Client: The target is an HxlR family transcriptional regulator from Amycolatopsis: MTRPSSQEITAEDAERLRKLHDARQLFGGDWMTAILLALKSGPKHYTELLGMVGTLNHAAAANNWSGRPRVLHASVLTRTLKTMTADRLIIRDQEPGVFPPSVVYSLAPATREALDAMQPLADWVSRHPDIVDQARHRRRDDSDGARRSA

The starting design is a 70-residue minibinder: NSNDDYFFYIHEMLVDIAERAKSKRLRRAAEKLLEEMDNIGESEYDSFFKAAIKFIERVLDEGDLFDEEQ

How does it sit?

Consultant: Mainly on its first helix. Binder Phe7 and Phe8 pack around target Tyr46, while Asp5, Tyr6 and Tyr9 meet the target's Phe99–Pro101 loop. Binder Glu12, Asp16 and Glu19 form salt bridges with target Arg92, Lys82 and Arg79, respectively. All structures and binding effects here are predictions and may be mistaken.

Client: In the first round, does the Y9M, E12Q, D38Q variant bind worse than the start?

Consultant: Yes, far worse, with no reliable pose predicted. The binder gives up Tyr9's ring against target Phe99 and Pro101, Glu12's charge opposite Arg92, and Asp38 beside His73. Any of these could matter.

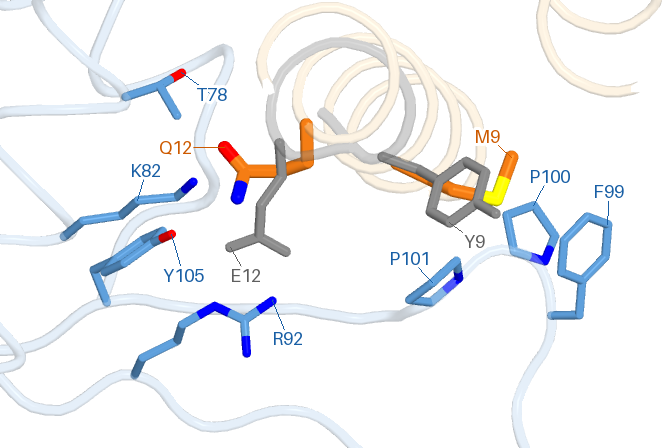
Y9M and E12Q near target Arg92, Phe99 and Pro101, with old side chains gray, new ones orange and target residues blue. Only one of the repeated predictions is pictured each time, with dashes for its possible hydrogen bonds; a bond that most other predictions lack is treated as absent in the text.

Client: What happens to binding with Y6M?

Consultant: It probably improves, making this the running best. Tyr6 touches only target Pro100, whereas Met6 also reaches Phe99. A flexible, nonpolar chain may fit this loop better.

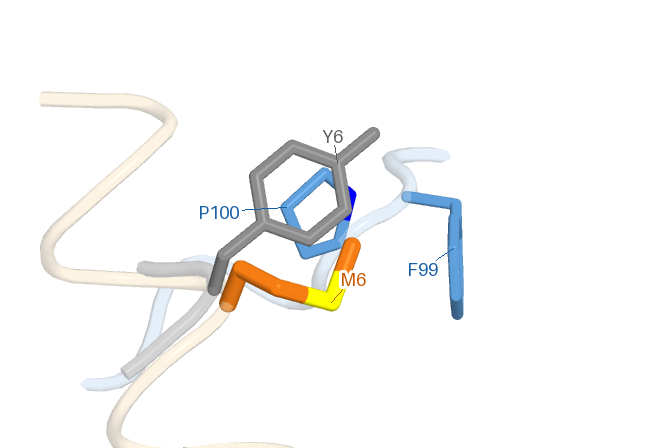
Y6M beside target Phe99 and Pro100.

Client: Is E68R expected to increase affinity?

Consultant: No, a decrease is expected. Neither side chain at this binder loop position holds a target contact. Binder His11 gains target Ser75 and Phe7 loses Leu50, but the contacts offer no clear explanation.

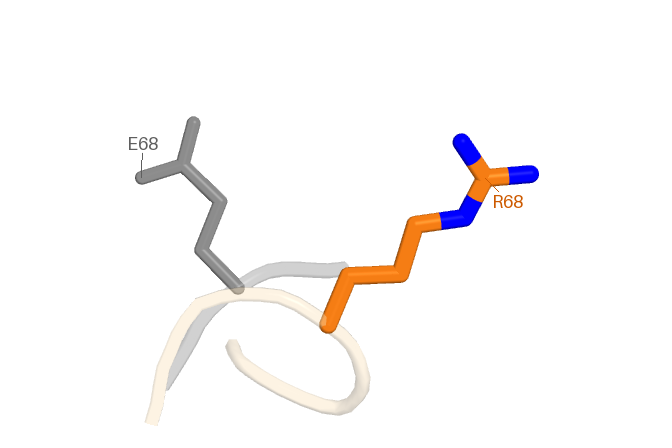
E68R, with the old binder overlaid on the new pose and no target residue nearby.

Client: Is F7V bad news for binding?

Consultant: Yes, the prediction is weaker binding. Phe7 lies against target Tyr46, Leu50 and Ala74, while valine makes no lasting contact, presumably because it is too short.

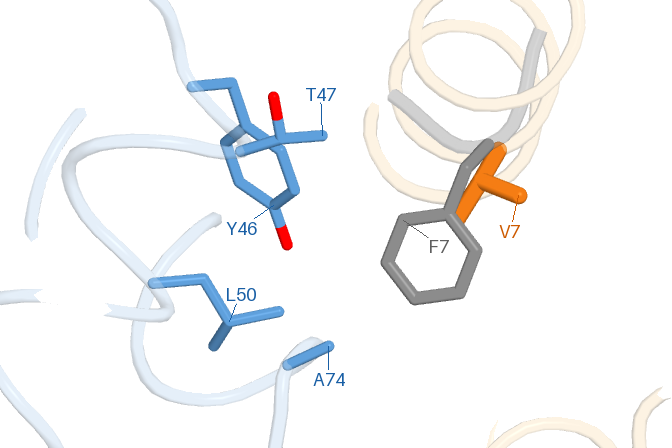
F7V facing target Tyr46, Leu50 and Ala74.

Client: Will the target be bound less tightly after H11M?

Consultant: No, far more tightly in the model, so Met11 joins Met6 in the running best. It keeps histidine's contact with target Ala74 and adds Ser75. A pliable hydrophobic chain likely nestles against these small residues better than a polar ring. Binder Glu19 also gains a salt bridge to target Lys82.

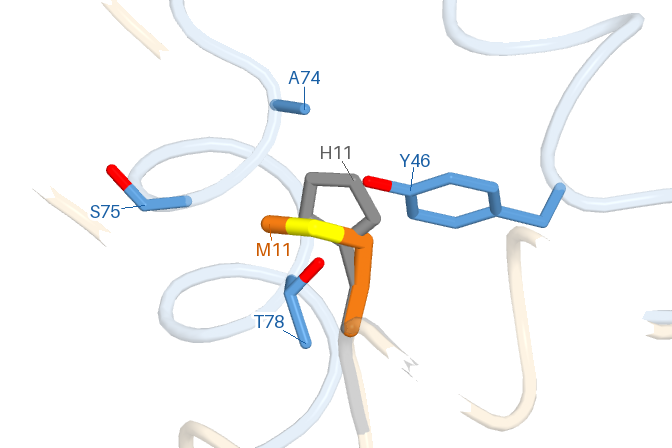
H11M beside target Ala74 and Ser75.

Client: Is the D5F, Y9L, E31D variant worse than the running best?

Consultant: Yes, it is predicted to be far worse. Phe5 still meets target Pro100 and Pro101, and Asp31, on the binder's second helix, keeps Glu31's bridge to target Arg79. But Leu9 and Met6 lose the target loop, and Asp4 loses its hydrogen bond to target Thr47. Y9L is a suspect, though it isn't tested alone.

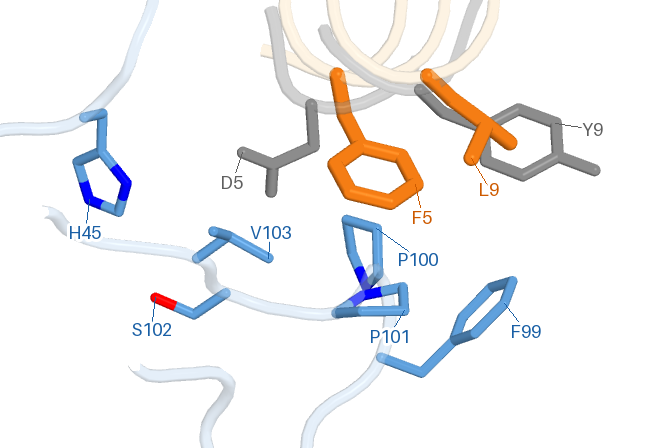
D5F and Y9L near target Phe99, Pro100 and Pro101.

Client: What happens with N1L, D4Q and E31Q?

Consultant: Binding probably deteriorates. Leu1 only grazes target Pro100, and Gln4 preserves the hydrogen bond to Thr47. Gln31 trades a salt bridge with target Arg79 for a hydrogen bond, and binder Glu19 loses its bridge to Lys82. Weaker charge pairing may contribute.

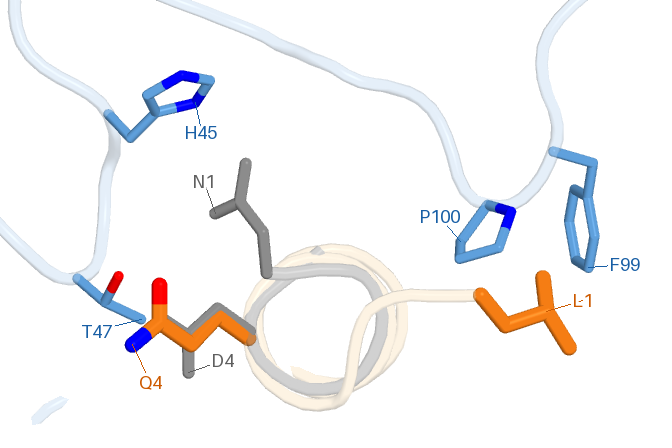
D4Q and N1L near target Thr47 and Pro100.

Client: Is F8N expected to increase affinity?

Consultant: No change is expected, so Phe8 stays. Asn8 keeps target Tyr46 but loses the strand residues Val103 and Tyr105. New contacts may compensate: binder Phe7 picks up target Thr47 and Leu50, and Asp5 picks up Ser102.

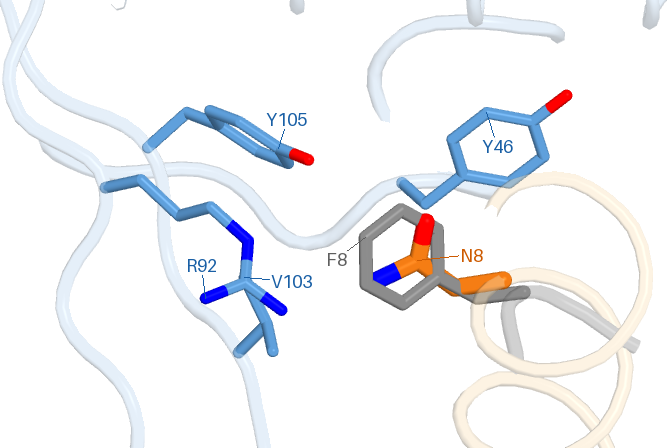
F8N facing target Tyr46, Val103 and Tyr105.

Client: Are D5N, F7M and E31Q together bad news?

Consultant: Neither good nor bad, by prediction, and none is kept. Asn5 retains both target prolines, Met7 brushes the patch around Tyr46 where Phe7 packs, and Gln31 hydrogen-bonds to Arg79. The charge at binder position 31 seems dispensable in this combination.

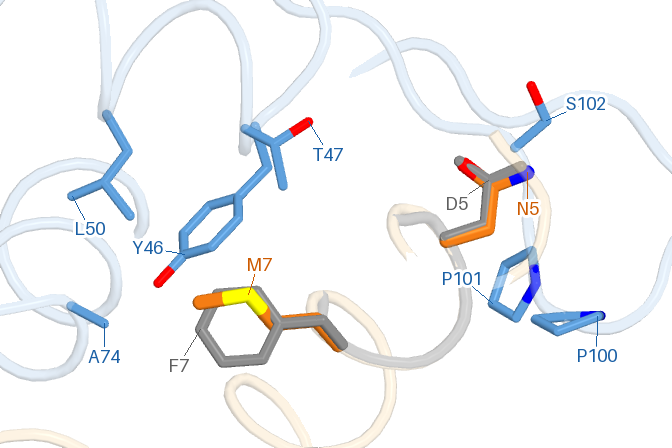
D5N and F7M near target Tyr46, Ala74, Pro100 and Pro101.

Client: Will the target be held less tightly after Y9I, M11E and A18V?

Consultant: Yes, far less tightly, and the prediction finds no dependable pose. The binder loses Tyr9's ring and puts a charge where Met11 packs against target Ala74, both plausibly costly. Ala18 only skims target Arg79, and valine's effect there is unclear.

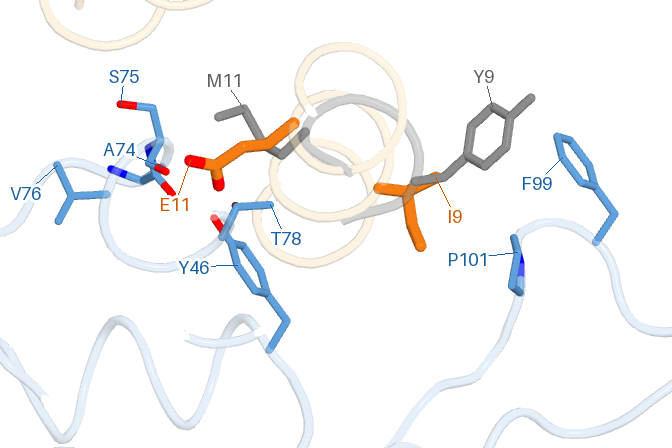
M11E and Y9I overlaid on the earlier design's pose, near target Ala74, Ser75, Phe99 and Pro101.

Client: Is the D5E, Y9F, A18I variant worse than the running best?

Consultant: Yes, far worse in the model. Phe9 keeps tyrosine's loop contacts and Ile18 still just skims target Arg79, but Glu5 loses Pro101 and binder Glu31 loses its bridge to Arg79. Isoleucine might disturb that pairing, or tyrosine's hydroxyl might matter; the contacts don't settle it.

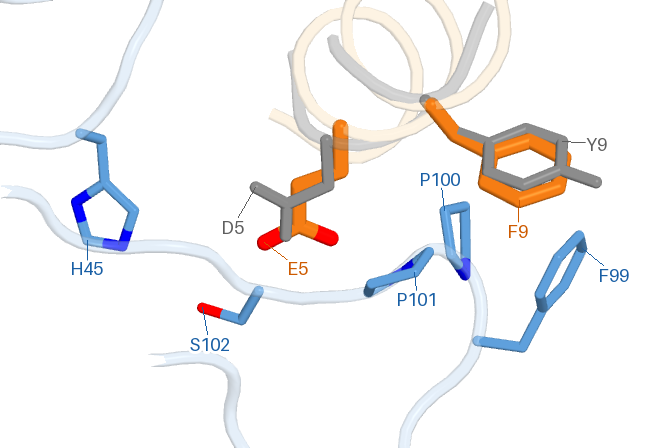
D5E and Y9F beside target Phe99, Pro100 and Pro101.

Client: What happens with D4E, M11F and R20W?

Consultant: Binding probably deteriorates sharply, and no trustworthy pose emerges. A rigid ring may be too bulky for Met11's place by target Ala74 and Ser75. However, D4E also lengthens target Thr47's hydrogen-bond partner, and R20W adds bulk at a position with no stable contact, so the cause is uncertain.

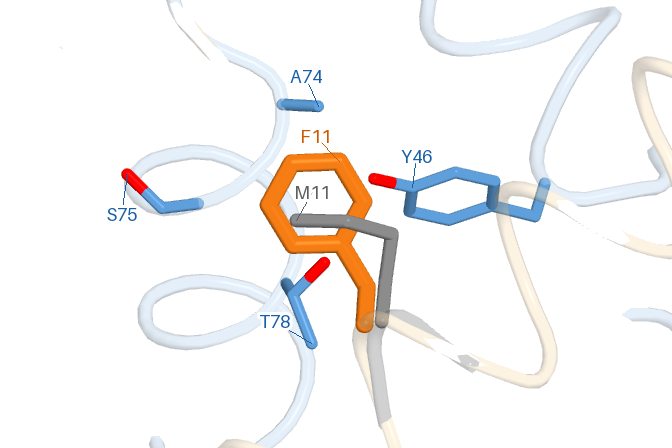
M11F overlaid on the earlier design's pose, near target Ala74, Ser75 and Thr78.

Client: Is D5A expected to increase affinity?

Consultant: No, it should stay level, and alanine isn't adopted. Ala5 keeps target Pro100 and loses Pro101, suggesting that aspartate's carboxylate adds little.

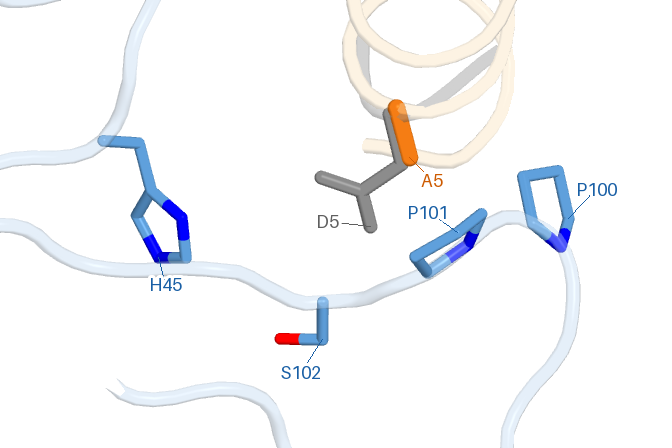
D5A beside target Pro100 and Pro101.

Client: Is F8I bad news?

Consultant: Yes, binding is predicted to weaken. Ile8 keeps target Tyr46 but loses Val103 and Tyr105. Asparagine loses those too without penalty, so isoleucine's branched shape or lack of polarity may be the trouble.

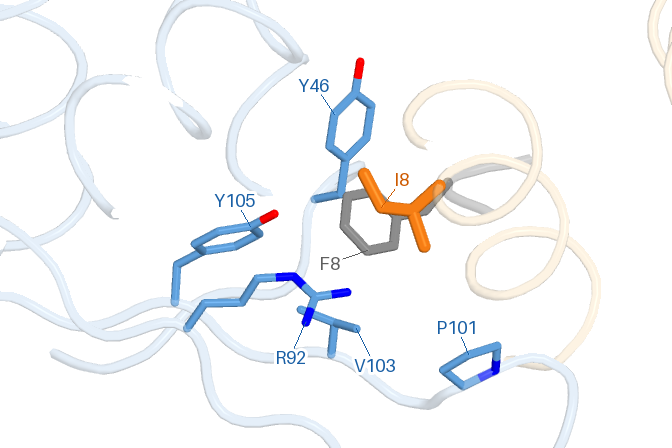
F8I facing target Tyr46, Val103 and Tyr105.

Client: Will binding be less tight after D5N alone?

Consultant: No, about equally tight in the model, so the running best stands. Asn5 touches target Pro100 and Pro101 as aspartate does, and neither proline offers a charge to pair with.

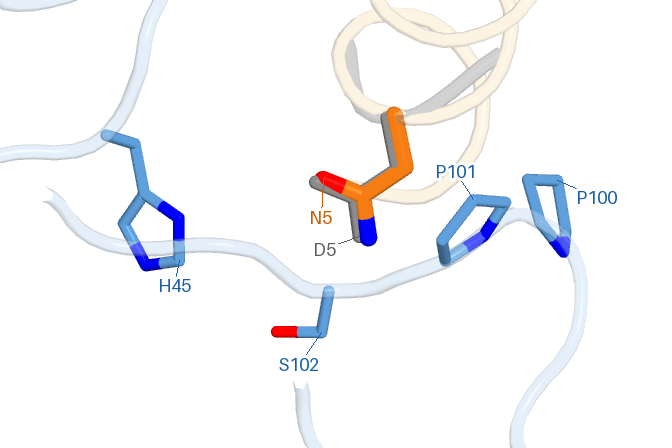
D5N beside target Pro100 and Pro101.

Client: Is the D5N, F8H, N39H variant worse than the running best?

Consultant: No, it is predicted to be better, and all three mutations carry forward. Asn5 keeps the prolines. His8 retains phenylalanine's packing on target Tyr46, Val103 and Tyr105, and adds a hydrogen bond to Tyr105. On the second helix, His39 reaches target His73, where Asn39 has no lasting contact. Since D5N alone is neutral, the histidines are the likelier cause, though their shares can't be separated.

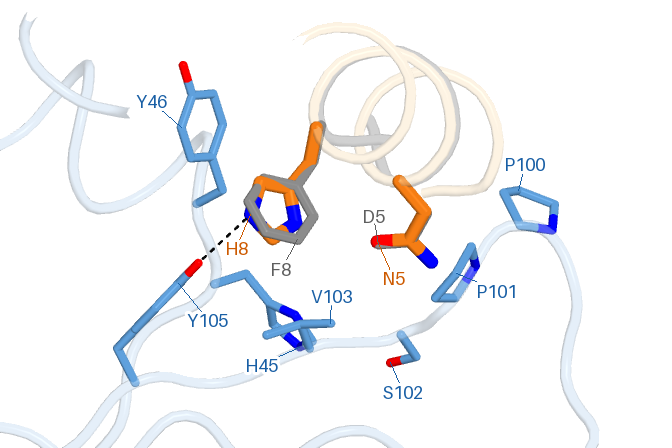
F8H and D5N near target Tyr46, Pro100, Pro101, Val103 and Tyr105.

Client: What happens with E68R on this design?

Consultant: Binding probably stays level, and Glu68 remains. Again neither side chain engages the target, so the earlier penalty doesn't appear to be general.

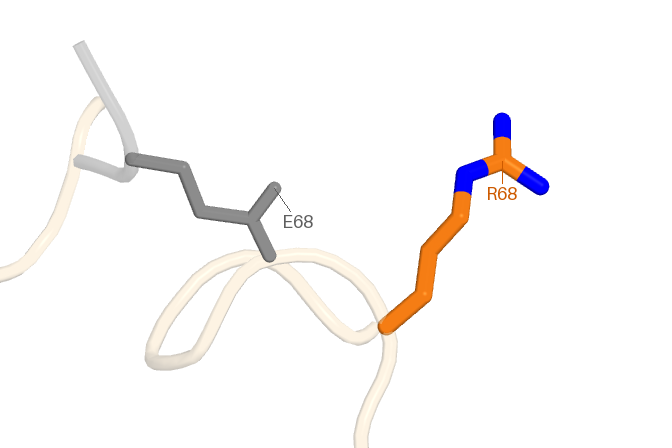
E68R, with the previous binder superimposed on the new pose and no target residue close by.

Client: Is F7I expected to increase affinity?

Consultant: No, a decrease is expected. Ile7 only grazes target Tyr46 and loses Ala74, while binder Asp38 and His39 lose their packing on target Ser75 and His73, respectively. Like valine, isoleucine branches near the backbone and seems to lack the reach.

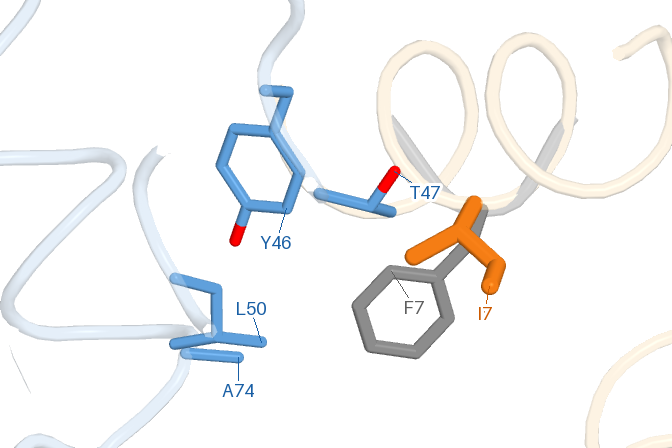
F7I facing target Tyr46 and Ala74.

Client: Which design is best overall?

Consultant: The one carrying D5N, Y6M, F8H, H11M and N39H, predicted to bind far better than the start, with a confidently modelled interface: NSNDNMFHYIMEMLVDIAERAKSKRLRRAAEKLLEEMDHIGESEYDSFFKAAIKFIERVLDEGDLFDEEQ

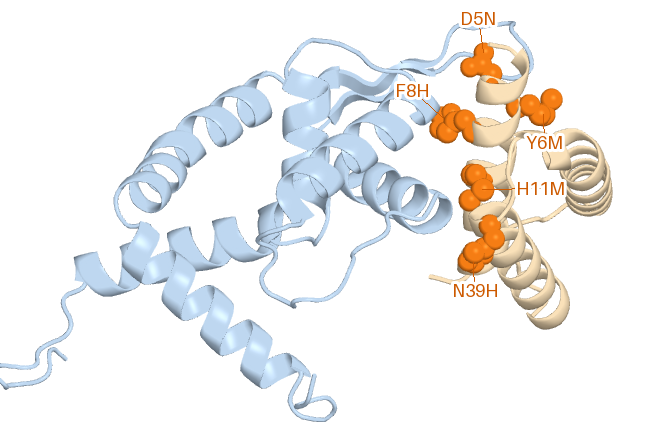
The final complex, with the target pale blue, the binder pale orange and side chains changed from the start as orange spheres.

Client: So what does this target want from a binder?

Consultant: The predictions favor a helix with flexible hydrophobic side chains at two places: Met11 against target Ala74, Ser75 and Thr78, and Met6 against Phe99 and Pro100. Binder position 7 needs reach toward target Tyr46, which phenylalanine supplies; methionine is tolerated in one combination. At position 8, histidine offers both a ring and a hydrogen bond for target Tyr105. Position 5 accepts alanine, aspartate or asparagine.

Around that core, the favored design has Asp4 hydrogen-bonding to target Thr47, acidic residues at 12, 16, 19 and 31 facing target Arg92, Lys82 and Arg79, and Asp38 and His39 by target His73.

The predictions argue against valine or isoleucine at 7 and isoleucine at 8. Replacing Tyr9, or putting glutamate or phenylalanine at 11, also looks risky, although those mutations only appear alongside others.